# Side-chain replacements in a helical minibinder against Schistosoma replication termination factor 2

The starting design was a 64-residue minibinder that laid two helices across a surface made mostly of loops on its target, replication termination factor 2 from Schistosoma. All the structures and binding outcomes here came from computation, not from measurement.

Target sequence: MGGDGGSIPRRDDLVKPKKKQEVAEREAANMALWKHCALTQDPLRQPVVSCLLGRLYNKESVINKLLSKSNGDGFSDHIKKLRDVKELRLSSTSSDNQEPQVFYCPVTGLEMSGIYPFVYLWSCGCVFSRKALTEVSSNLCMLCGTSFSSDDIILINPQTKDEIEVAKTRLIKFQTASKGERVWCVLLILT

Starting design: DEEIIQTIQTIIMHLRFAIGLAEKIAAGLLSEEERQHNIRVIRDHLRAIRTNTRLLRRKIREAQ

Modelled complex:
């Protein structure tokens, strides 16, 4: 035992376990986003819905929120009607309600766990790994054939500042377009 | 016309994936868990082919 030996070996041990522990905690927190409803923290179970910010919810949790008079949580205020979310067409390893359900990309087979980026199409609700979109050059959904544009491609659980800002910009566009749709309809009638 | 070509290309992509997964199963190198997963993904590709074939028939009818 050196003069400050308990301190030195403990510092080395603490730094190594702490750094490894911080990485493991970030990975666990990221994985939790992919397995739990963003509103209730309950395990995800179908039917699952997503908003334009790419968060995942149990459809029942969204319906219960919308039926509640208790609003203004600062987290989900952009969800005011069911049309503010899209029901996802998920592929699952279990056909029954065995928990936990494991979701995956039906093209690449990659697990929806936070390791690989996943997207869904706002137009039809189909879900893929982002890699799957590179396999064919098409503006038709490779699963259901519904037409889509680049604005319909929604990143699930964006993590970087740039990804989050893209999602926020798209949400603002959607909210503005919803208001402007009534003005456009009026203009078409008058002309 | 362009949509017909895109739908055909999508069917070809799904066929290519399904064949590749089936070849991996036939090689006998997969764990039981991996084999079951490959079978599941093959079924998904076949379902997508069925859907896209129905859409192709409709698009051809609409082009006539």
């Amino acid at each position: 035992m050196g003069g400050d030996g308990g301190s030195i070996p403990r510092r080395d041990d603490l730094v190594k376990p702490k750094k490894k522990q911080e990485v493991a905690e970030r990975e666990a927190a990221n994985m939790a986003l992919w397995k739990h409803c963003a509103l209730t923290q309950d395990p995800l179970r179908q039917p699952v819905v997503s908003c334009l910010l790419g968060r995942l919810y149990n459809k029942e949790s969204v319906i219960n929120k919308l039926l509640s008079k208790s609003n203004g949580d600062g987290f989900s205020d952009h969800i005011k009607k069911l049309r503010d979310v899209k029901e996802l067409r998920l592929s699952s390893t279990s056909s029954d309600n065995q928990e936990p359900q494991v979701f995956y990309c039906p093209v690449t087979g990659l697990e929806m766990s936070g390791i690989y980026p996943f997207v869904y199409l706002w137009s039809c609700g189909c879900v893929f790994s982002r890699k799957a979109l590179t396999e064919v050059s098409s503006n038709l959904c490779m699963l259901c054939g519904t037409s889509f544009s680049s604005d319909d491609i929604i990143l699930i659980n964006p993590q970087t500042k740039d990804e989050i800002e893209v999602a926020k910009t798209r949400l603002i566009k959607f909210q503005t377009a919803s208001k402007g749709e009534r003005v456009w309809c009026v203009l078409l009638i008058l002309t | 016309d362009e949509e017909i070509i895109q739908t055909i290309q999508t069917i070809i992509m799904h066929l290519r994936f399904a064949i590749g997964l089936a070849e991996k199963i036939a090689a006998g190198l997969l764990s039981e868990e991996e084999r079951q997963h490959n079978i599941r993904v093959i079924r998904d590709h076949l379902r997508a082919i069925r859907t896209n074939t129905r859409l192709l028939r409709r698009k051809i009818r609409e082009a006539q």

Along the binder's first helix, Thr10, Met13 and His14 gathered around target Met142, while Phe17 lay against target Val107 and Glu135. On the second helix, His37, Arg40, Val41 and Asp44 surrounded target Tyr104, and His45 and Asn52 hydrogen-bonded to the target's backbone. Each candidate was made from the best design so far, which we will call the parent sequence.

## His14Tyr and Asp44Lys

We began with binder His14, which hydrogen-bonded to the backbone of target Met142, and Asp44, which bonded to target Tyr104 and touched Pro106. Replacing them with tyrosine and lysine was strongly disfavored by the calculation. No reliable binding arrangement emerged. The larger ring or the reversed charge could have disrupted those bonds.

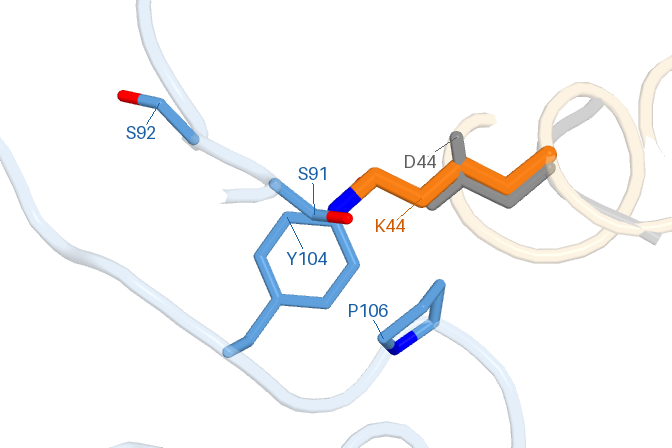
Asp44Lys is overlaid on the parent's pose, with the old side chain gray, the new one orange, and target residues including Tyr104 and Pro106 blue. These views use one predicted model apiece and draw its polar contacts as dashes; a bond that most other predictions lack is treated as absent in the text.

## Leu21Phe and Gln36Arg

Neither Leu21, on the first helix, nor Gln36, on the second, had a consistent partner on the target. Phenylalanine and arginine there were predicted to boost binding, and this candidate became the parent sequence. Phe21 reached target Thr108, Arg36 stayed free, and binder His45 gained a bond to the backbone of target Pro106. The ring plausibly extended the interface, although the replacements were not tested separately.

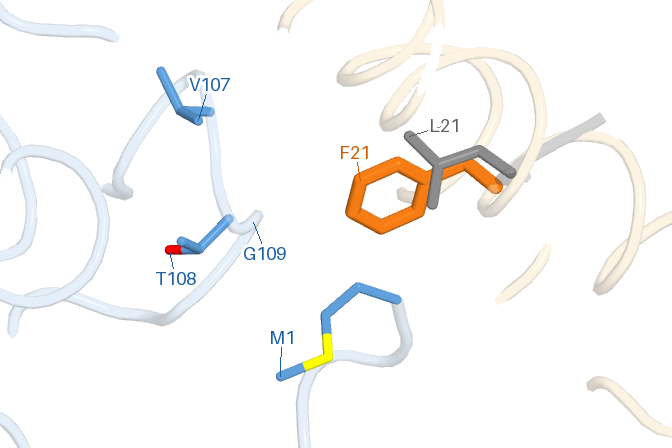
Leu21Phe is shown beside target Val107, Thr108 and Gly109.

## Arg40Lys and Asn52Leu

Binder Arg40 rested on target Thr93 and Tyr104, and Asn52 bonded to the backbone of target Met142. The calculation heavily disfavored this pair of replacements. Lys40 bonded to the Thr93 backbone but left Tyr104, while Leu52 only grazed the target loop around Met142. Leucine's side chain cannot hydrogen-bond, which may explain part of the loss.

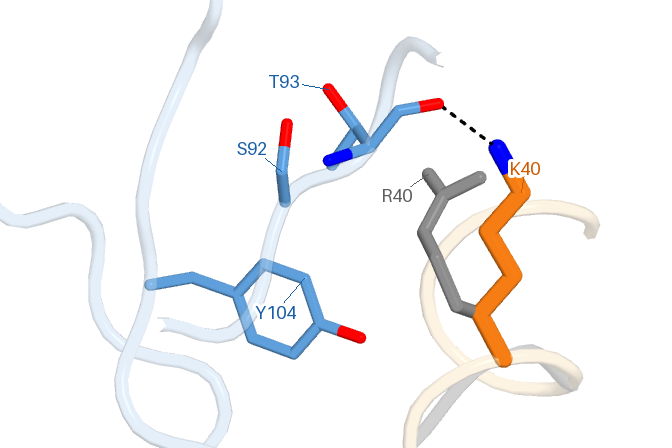
Arg40Lys appears with target Ser92, Thr93 and Tyr104.

## Thr10Met and Met13Gln

On the first helix, Thr10 and Met13 both touched target Met142, and Met13 also met target Glu135. This candidate was predicted to diminish binding greatly. Met10 contacted target Val136, Leu140 and Met142, but Gln13 touched only Val136, and binder Glu3, Gln6 and Phe17 lost contacts. Added bulk at one position or polarity at the other may have unsettled the helix.

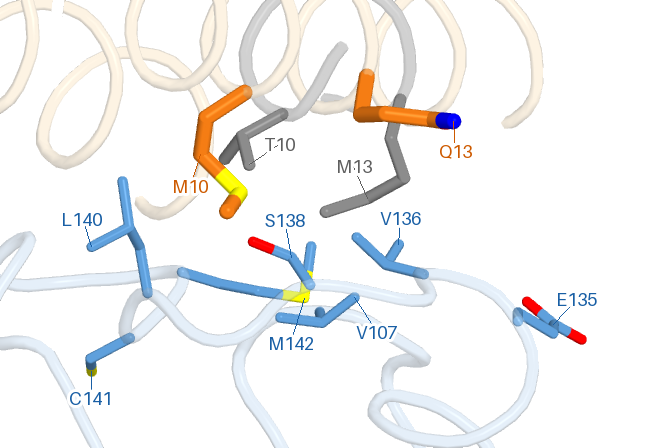
Thr10Met and Met13Gln are drawn with target Glu135, Val136, Leu140 and Met142.

## His45Phe and Lys59Val

Binder His45 bonded to the backbone of target Pro106 and Val107, whereas Lys59 merely brushed target Leu140. Phenylalanine and valine were sharply disfavored in the calculation. The binder moved, placing Phe45 against target Ala29, Ala32 and Leu33 and leaving Val59 without a partner. A ring lacking polar atoms probably could not satisfy the original backbone site.

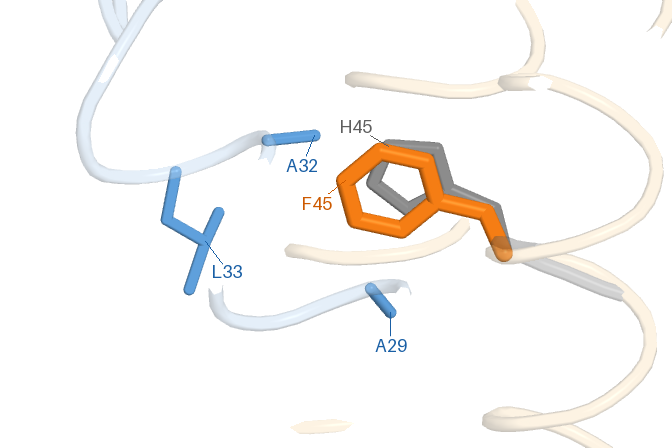
His45Phe is shown near target Ala29, Ala32 and Leu33, with the parent binder overlaid on the new pose.

## Asp44Ile and His45Ile

Here isoleucine replaced both Asp44 and His45, the binder neighbors that hydrogen-bonded to target Tyr104, Pro106 and Val107. Predicted binding was greatly diminished, and the binder could not be placed with confidence. Hydrophobic bulk was apparently no substitute for directional bonds to this loop.

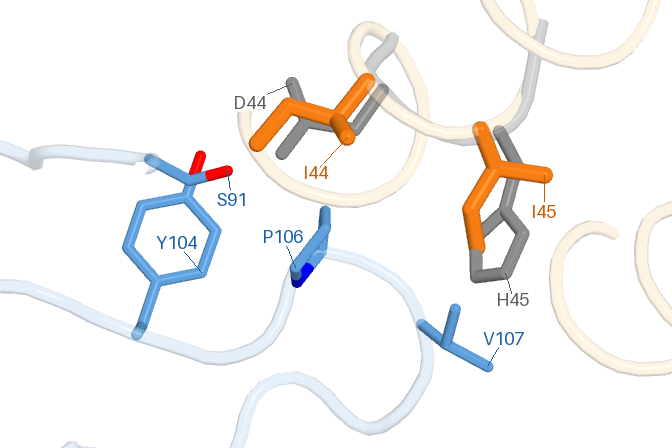
Asp44Ile and His45Ile are overlaid on the parent's pose beside target Tyr104, Pro106 and Val107.

## His37Tyr and His45Trp

This candidate enlarged binder His37, which touched target Tyr104 and bonded to the Gly109 backbone, and His45, the partner of target Pro106 and Val107. The calculation disfavored it by a wide margin and found no convincing pose. Tryptophan may have been too large to fit against the backbone, though tyrosine could also have contributed.

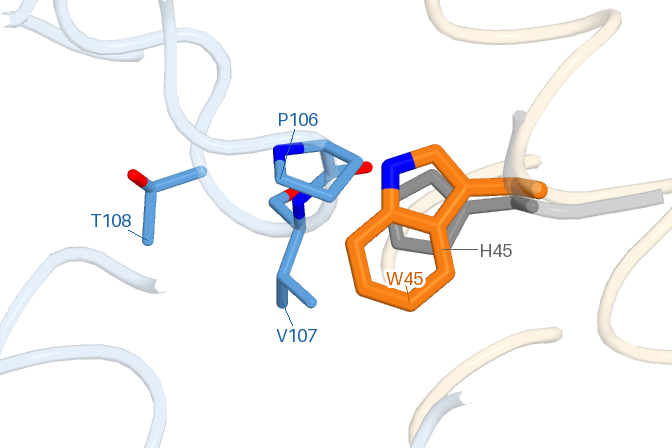
His45Trp is superimposed on the parent's pose with target Pro106, Val107 and Thr108.

## Glu3Ala and Thr51Leu

Binder Glu3 leaned on target Leu140, and Thr51 on target Cys144. Alanine and leucine were predicted to diminish binding. Leu51 kept the Cys144 contact and binder Met13 gained target Val136, but Ala3 scarcely reached Leu140. The shorter side chain may have given up packing that leucine did not recover.

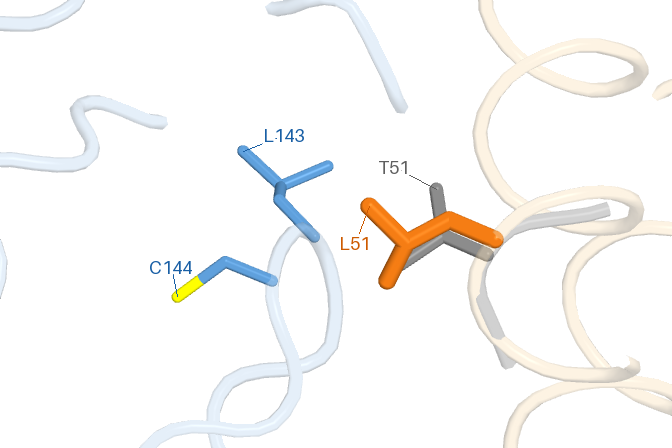
Thr51Leu appears beside target Leu143 and Cys144.

## Gln9Lys and His45Asn

Binder Gln9 skimmed target Val136 and Ser137, while His45 lay against target Val107 and bonded to the Pro106 and Val107 backbone. The calculation favored lysine and asparagine, and both joined the parent sequence. Lys9 only brushed Val136, and Asn45 kept the backbone bonds without histidine's packing. A compact amide may make those bonds more comfortably, but we cannot exclude a contribution from lysine.

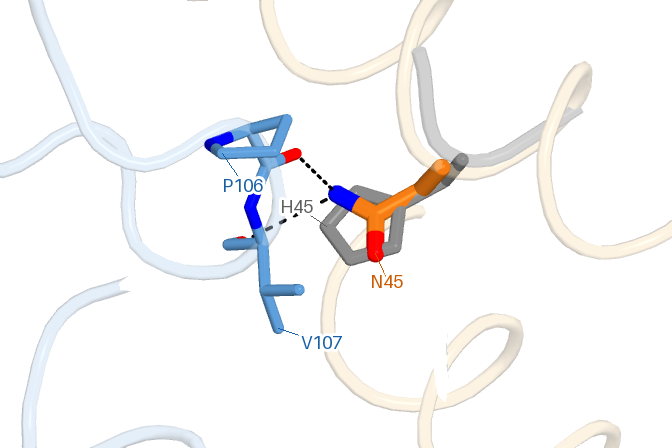
His45Asn is shown with target Pro106 and Val107.

## Gln6Asn and Asp44Phe

Binder Gln6 touched target Ser138, and Asp44 still held its bond to target Tyr104. These replacements were predicted to diminish binding severely. Asn6 bonded to the backbone of target Ser137, and Phe44 contacted target Pro106, Val107 and Leu143. However, binder positions 40 and 44 both lost Tyr104, and Asn45 lost its Pro106 bond, suggesting that the ring disturbed its neighbors.

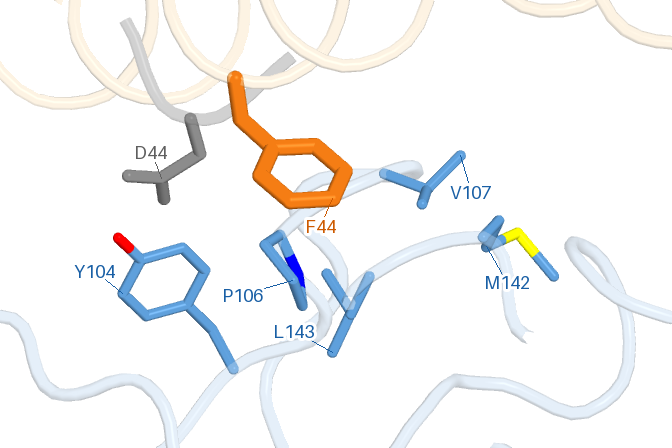
Asp44Phe is drawn among target Tyr104, Pro106, Val107 and Leu143.

## Phe21Arg and Lys59Leu

Binder Phe21 sat against target Thr108, and Lys59 lay just within reach of target Leu140. With arginine and leucine, predicted binding was essentially unchanged, so the parent sequence stayed. Arg21 bonded to the Thr108 backbone, and Leu59 made no lasting contact. Elsewhere, binder Met13 gained target Val136 and Val41 lost target Tyr104. Gains and losses may simply have balanced.

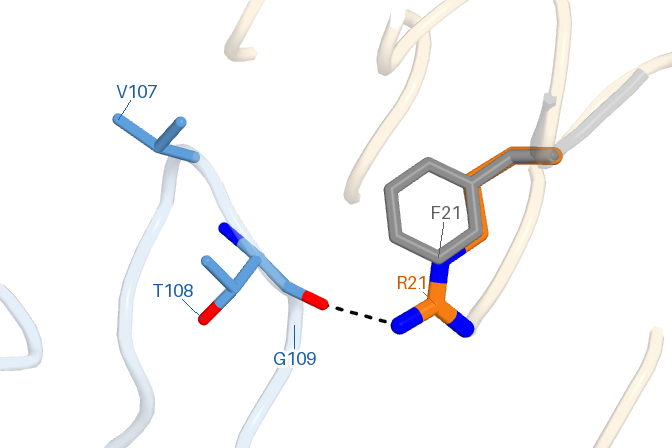
Phe21Arg appears alongside target Val107, Thr108 and Gly109.

## Arg16Ser and Asn52Asp

In the parent sequence, Arg16 formed a salt bridge with target Glu135, and Asn52 bonded to the backbone of target Met142. The calculation strongly disfavored serine and aspartate, yielding no dependable pose. Serine lacks arginine's charge and aspartate lacks asparagine's hydrogen-bond donor, so either could have been responsible.

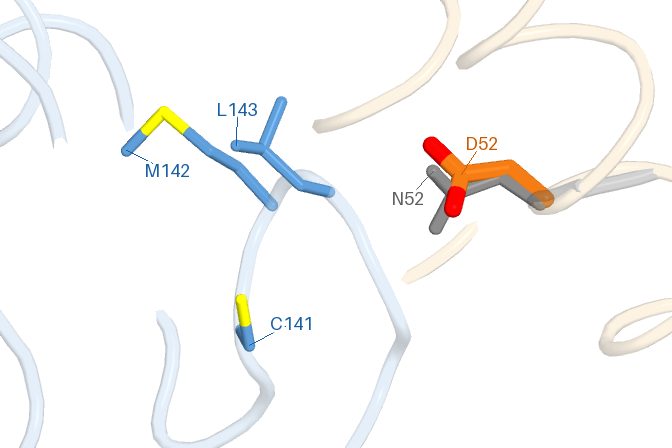
Asn52Asp is overlaid on the parent's pose near target Cys141, Met142 and Leu143.

## Arg16Lys and Asp44Ala

This candidate shortened binder Arg16, the partner of target Glu135, and Asp44, the partner of target Tyr104 and Pro106. It was predicted to diminish binding markedly. Lys16 lost the salt bridge despite keeping its charge, binder Met13 also left Glu135, and Ala44 retained only Pro106. Arginine's reach, aspartate's hydrogen bond, or both probably mattered.

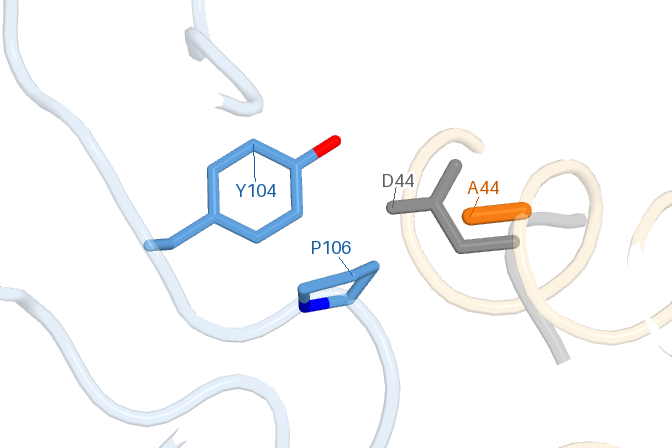
Asp44Ala is shown with target Tyr104 and Pro106.

## Arg40Tyr and Leu55Phe

Aromatic rings replaced binder Arg40, which spanned target Thr93 and Tyr104, and Leu55, which touched target Gly145. The calculation disfavored the pair. Tyr40 kept only Thr93, and Phe55 switched to target Leu140. Binder Met13, His14 and His37 gained contacts, but perhaps not enough to offset those lost with Tyr104 and Gly145.

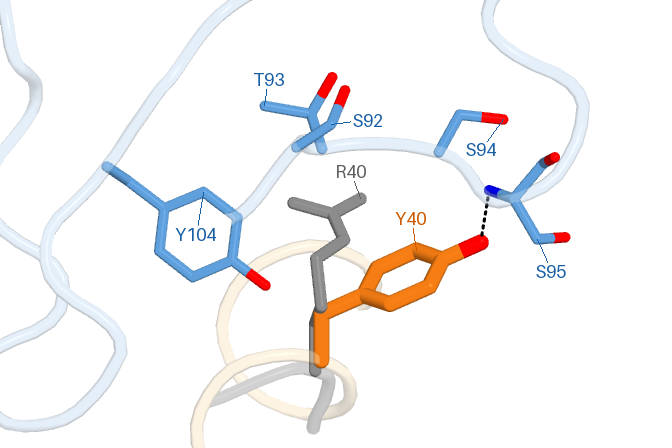
Arg40Tyr is drawn near target Ser92, Thr93 and Tyr104.

## His37Ile and Val41Phe

Binder His37 and Val41 both met target Tyr104 and Gly109, with the histidine bonding to the glycine backbone. Isoleucine and phenylalanine were expected to diminish binding. Phe41 kept valine's partners and binder Met13 added target Val136, but Ile37 no longer engaged the target. Losing histidine's interactions seemed the likelier cause.

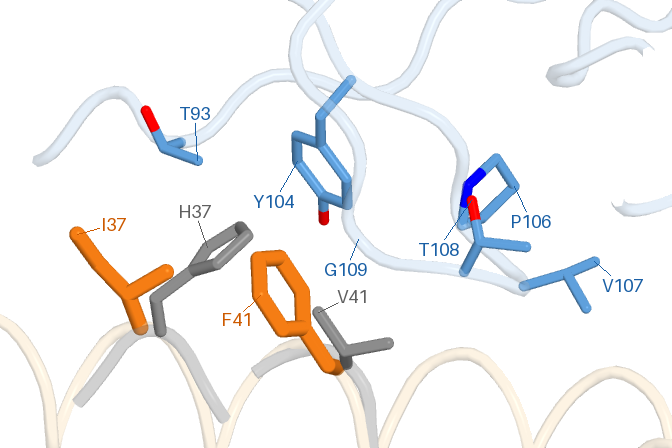
Val41Phe and His37Ile appear with target residues including Tyr104 and Gly109.

## Phe21Met and Asn45Gln

Binder Phe21 rested on target Thr108, and Asn45 bonded to the backbone of target Pro106 and Val107. Methionine and glutamine were heavily disfavored by the calculation. The binder adopted another pose, with Met21 on target His36 and Gln41, and Gln45 bonded to the backbone of target Ala29. Glutamine's extra methylene may have spoiled the original bonding geometry, although the ring at position 21 was lost too.

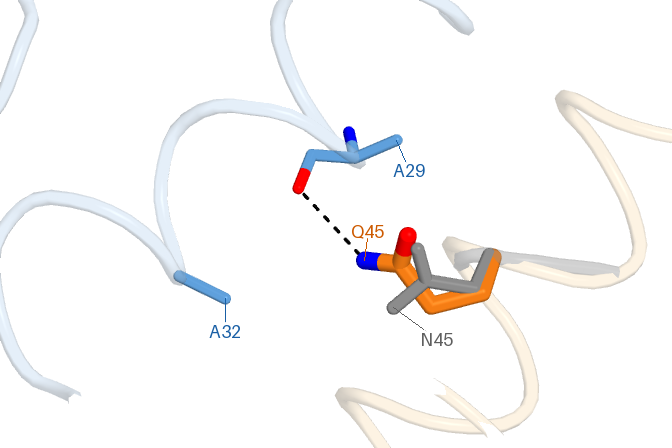
Asn45Gln is shown near target Ala29 and Ala32, with the parent binder overlaid on the new pose.

## Thr7Ile and Met13Arg

Binder Thr7 lightly touched target Leu140, while Met13 nestled among target Val107, Glu135 and Met142. Isoleucine and arginine were predicted to diminish binding steeply. Ile7 remained marginal. Arg13 formed a salt bridge with Glu135, bonded to the backbone of target Lys131 and Ala132, and touched Val136 and Met142. It left Val107, however, and binder Glu3 and Phe17 lost contacts. Burying a charge in this largely hydrophobic patch may have cost more than the new bonds returned.

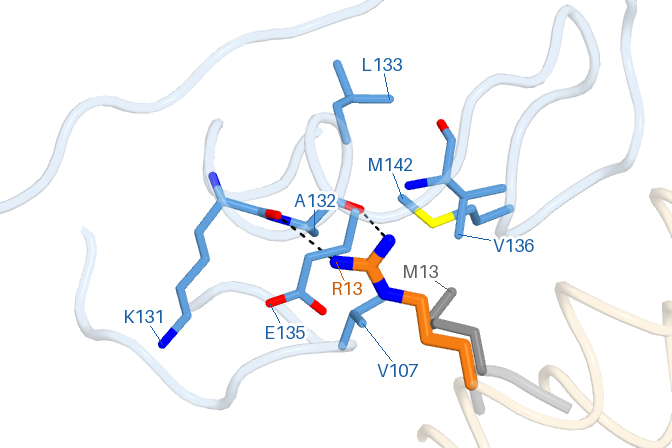
Met13Arg is drawn with target Val107, Lys131, Ala132, Glu135, Val136 and Met142.

## The design with Gln9Lys, Leu21Phe, Gln36Arg and His45Asn

The best design carried these four replacements. The calculation strongly favored it over the starting design and modelled its interface with confidence.

Final sequence: DEEIIQTIKTIIMHLRFAIGFAEKIAAGLLSEEERRHNIRVIRDNLRAIRTNTRLLRRKIREAQ

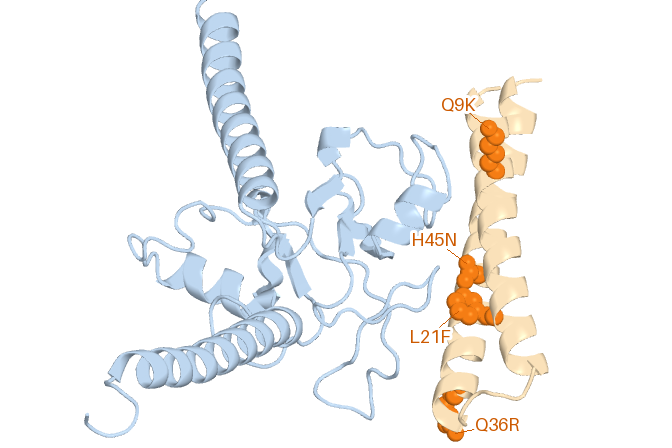
The whole final complex is shown with the target pale blue, the binder pale orange, and the side chains that differ from the start as orange spheres.

## What this target wanted from a binder

The predictions favored closely fitted polar side chains against the target's loops, though paired replacements left each position's role an inference. Binder position 45 suited asparagine or histidine, bonded to the backbone of target Pro106 and Val107. Beside it, Asp44 bonded to target Tyr104, and every candidate that replaced it was strongly disfavored. The favored designs also kept His14 and Asn52 for the backbone of target Met142, His37 for that of target Gly109, and Arg16 for target Glu135.

Around those bonds, the predictions favored Thr10, Met13 and Phe17 over the patch formed by target Val107 and Met142, with Arg40 and Val41 against target Tyr104. Binder position 21 appeared more forgiving, reaching target Thr108 with either phenylalanine or arginine.

The predictions argued against hydrophobic side chains or glutamine at binder position 45, leucine or aspartate at 52, and polar or charged residues at 13. Even lysine in place of Arg16 or Arg40 appeared only in strongly disfavored candidates, and new contacts did little for predicted binding when the established hydrogen bonds were lost.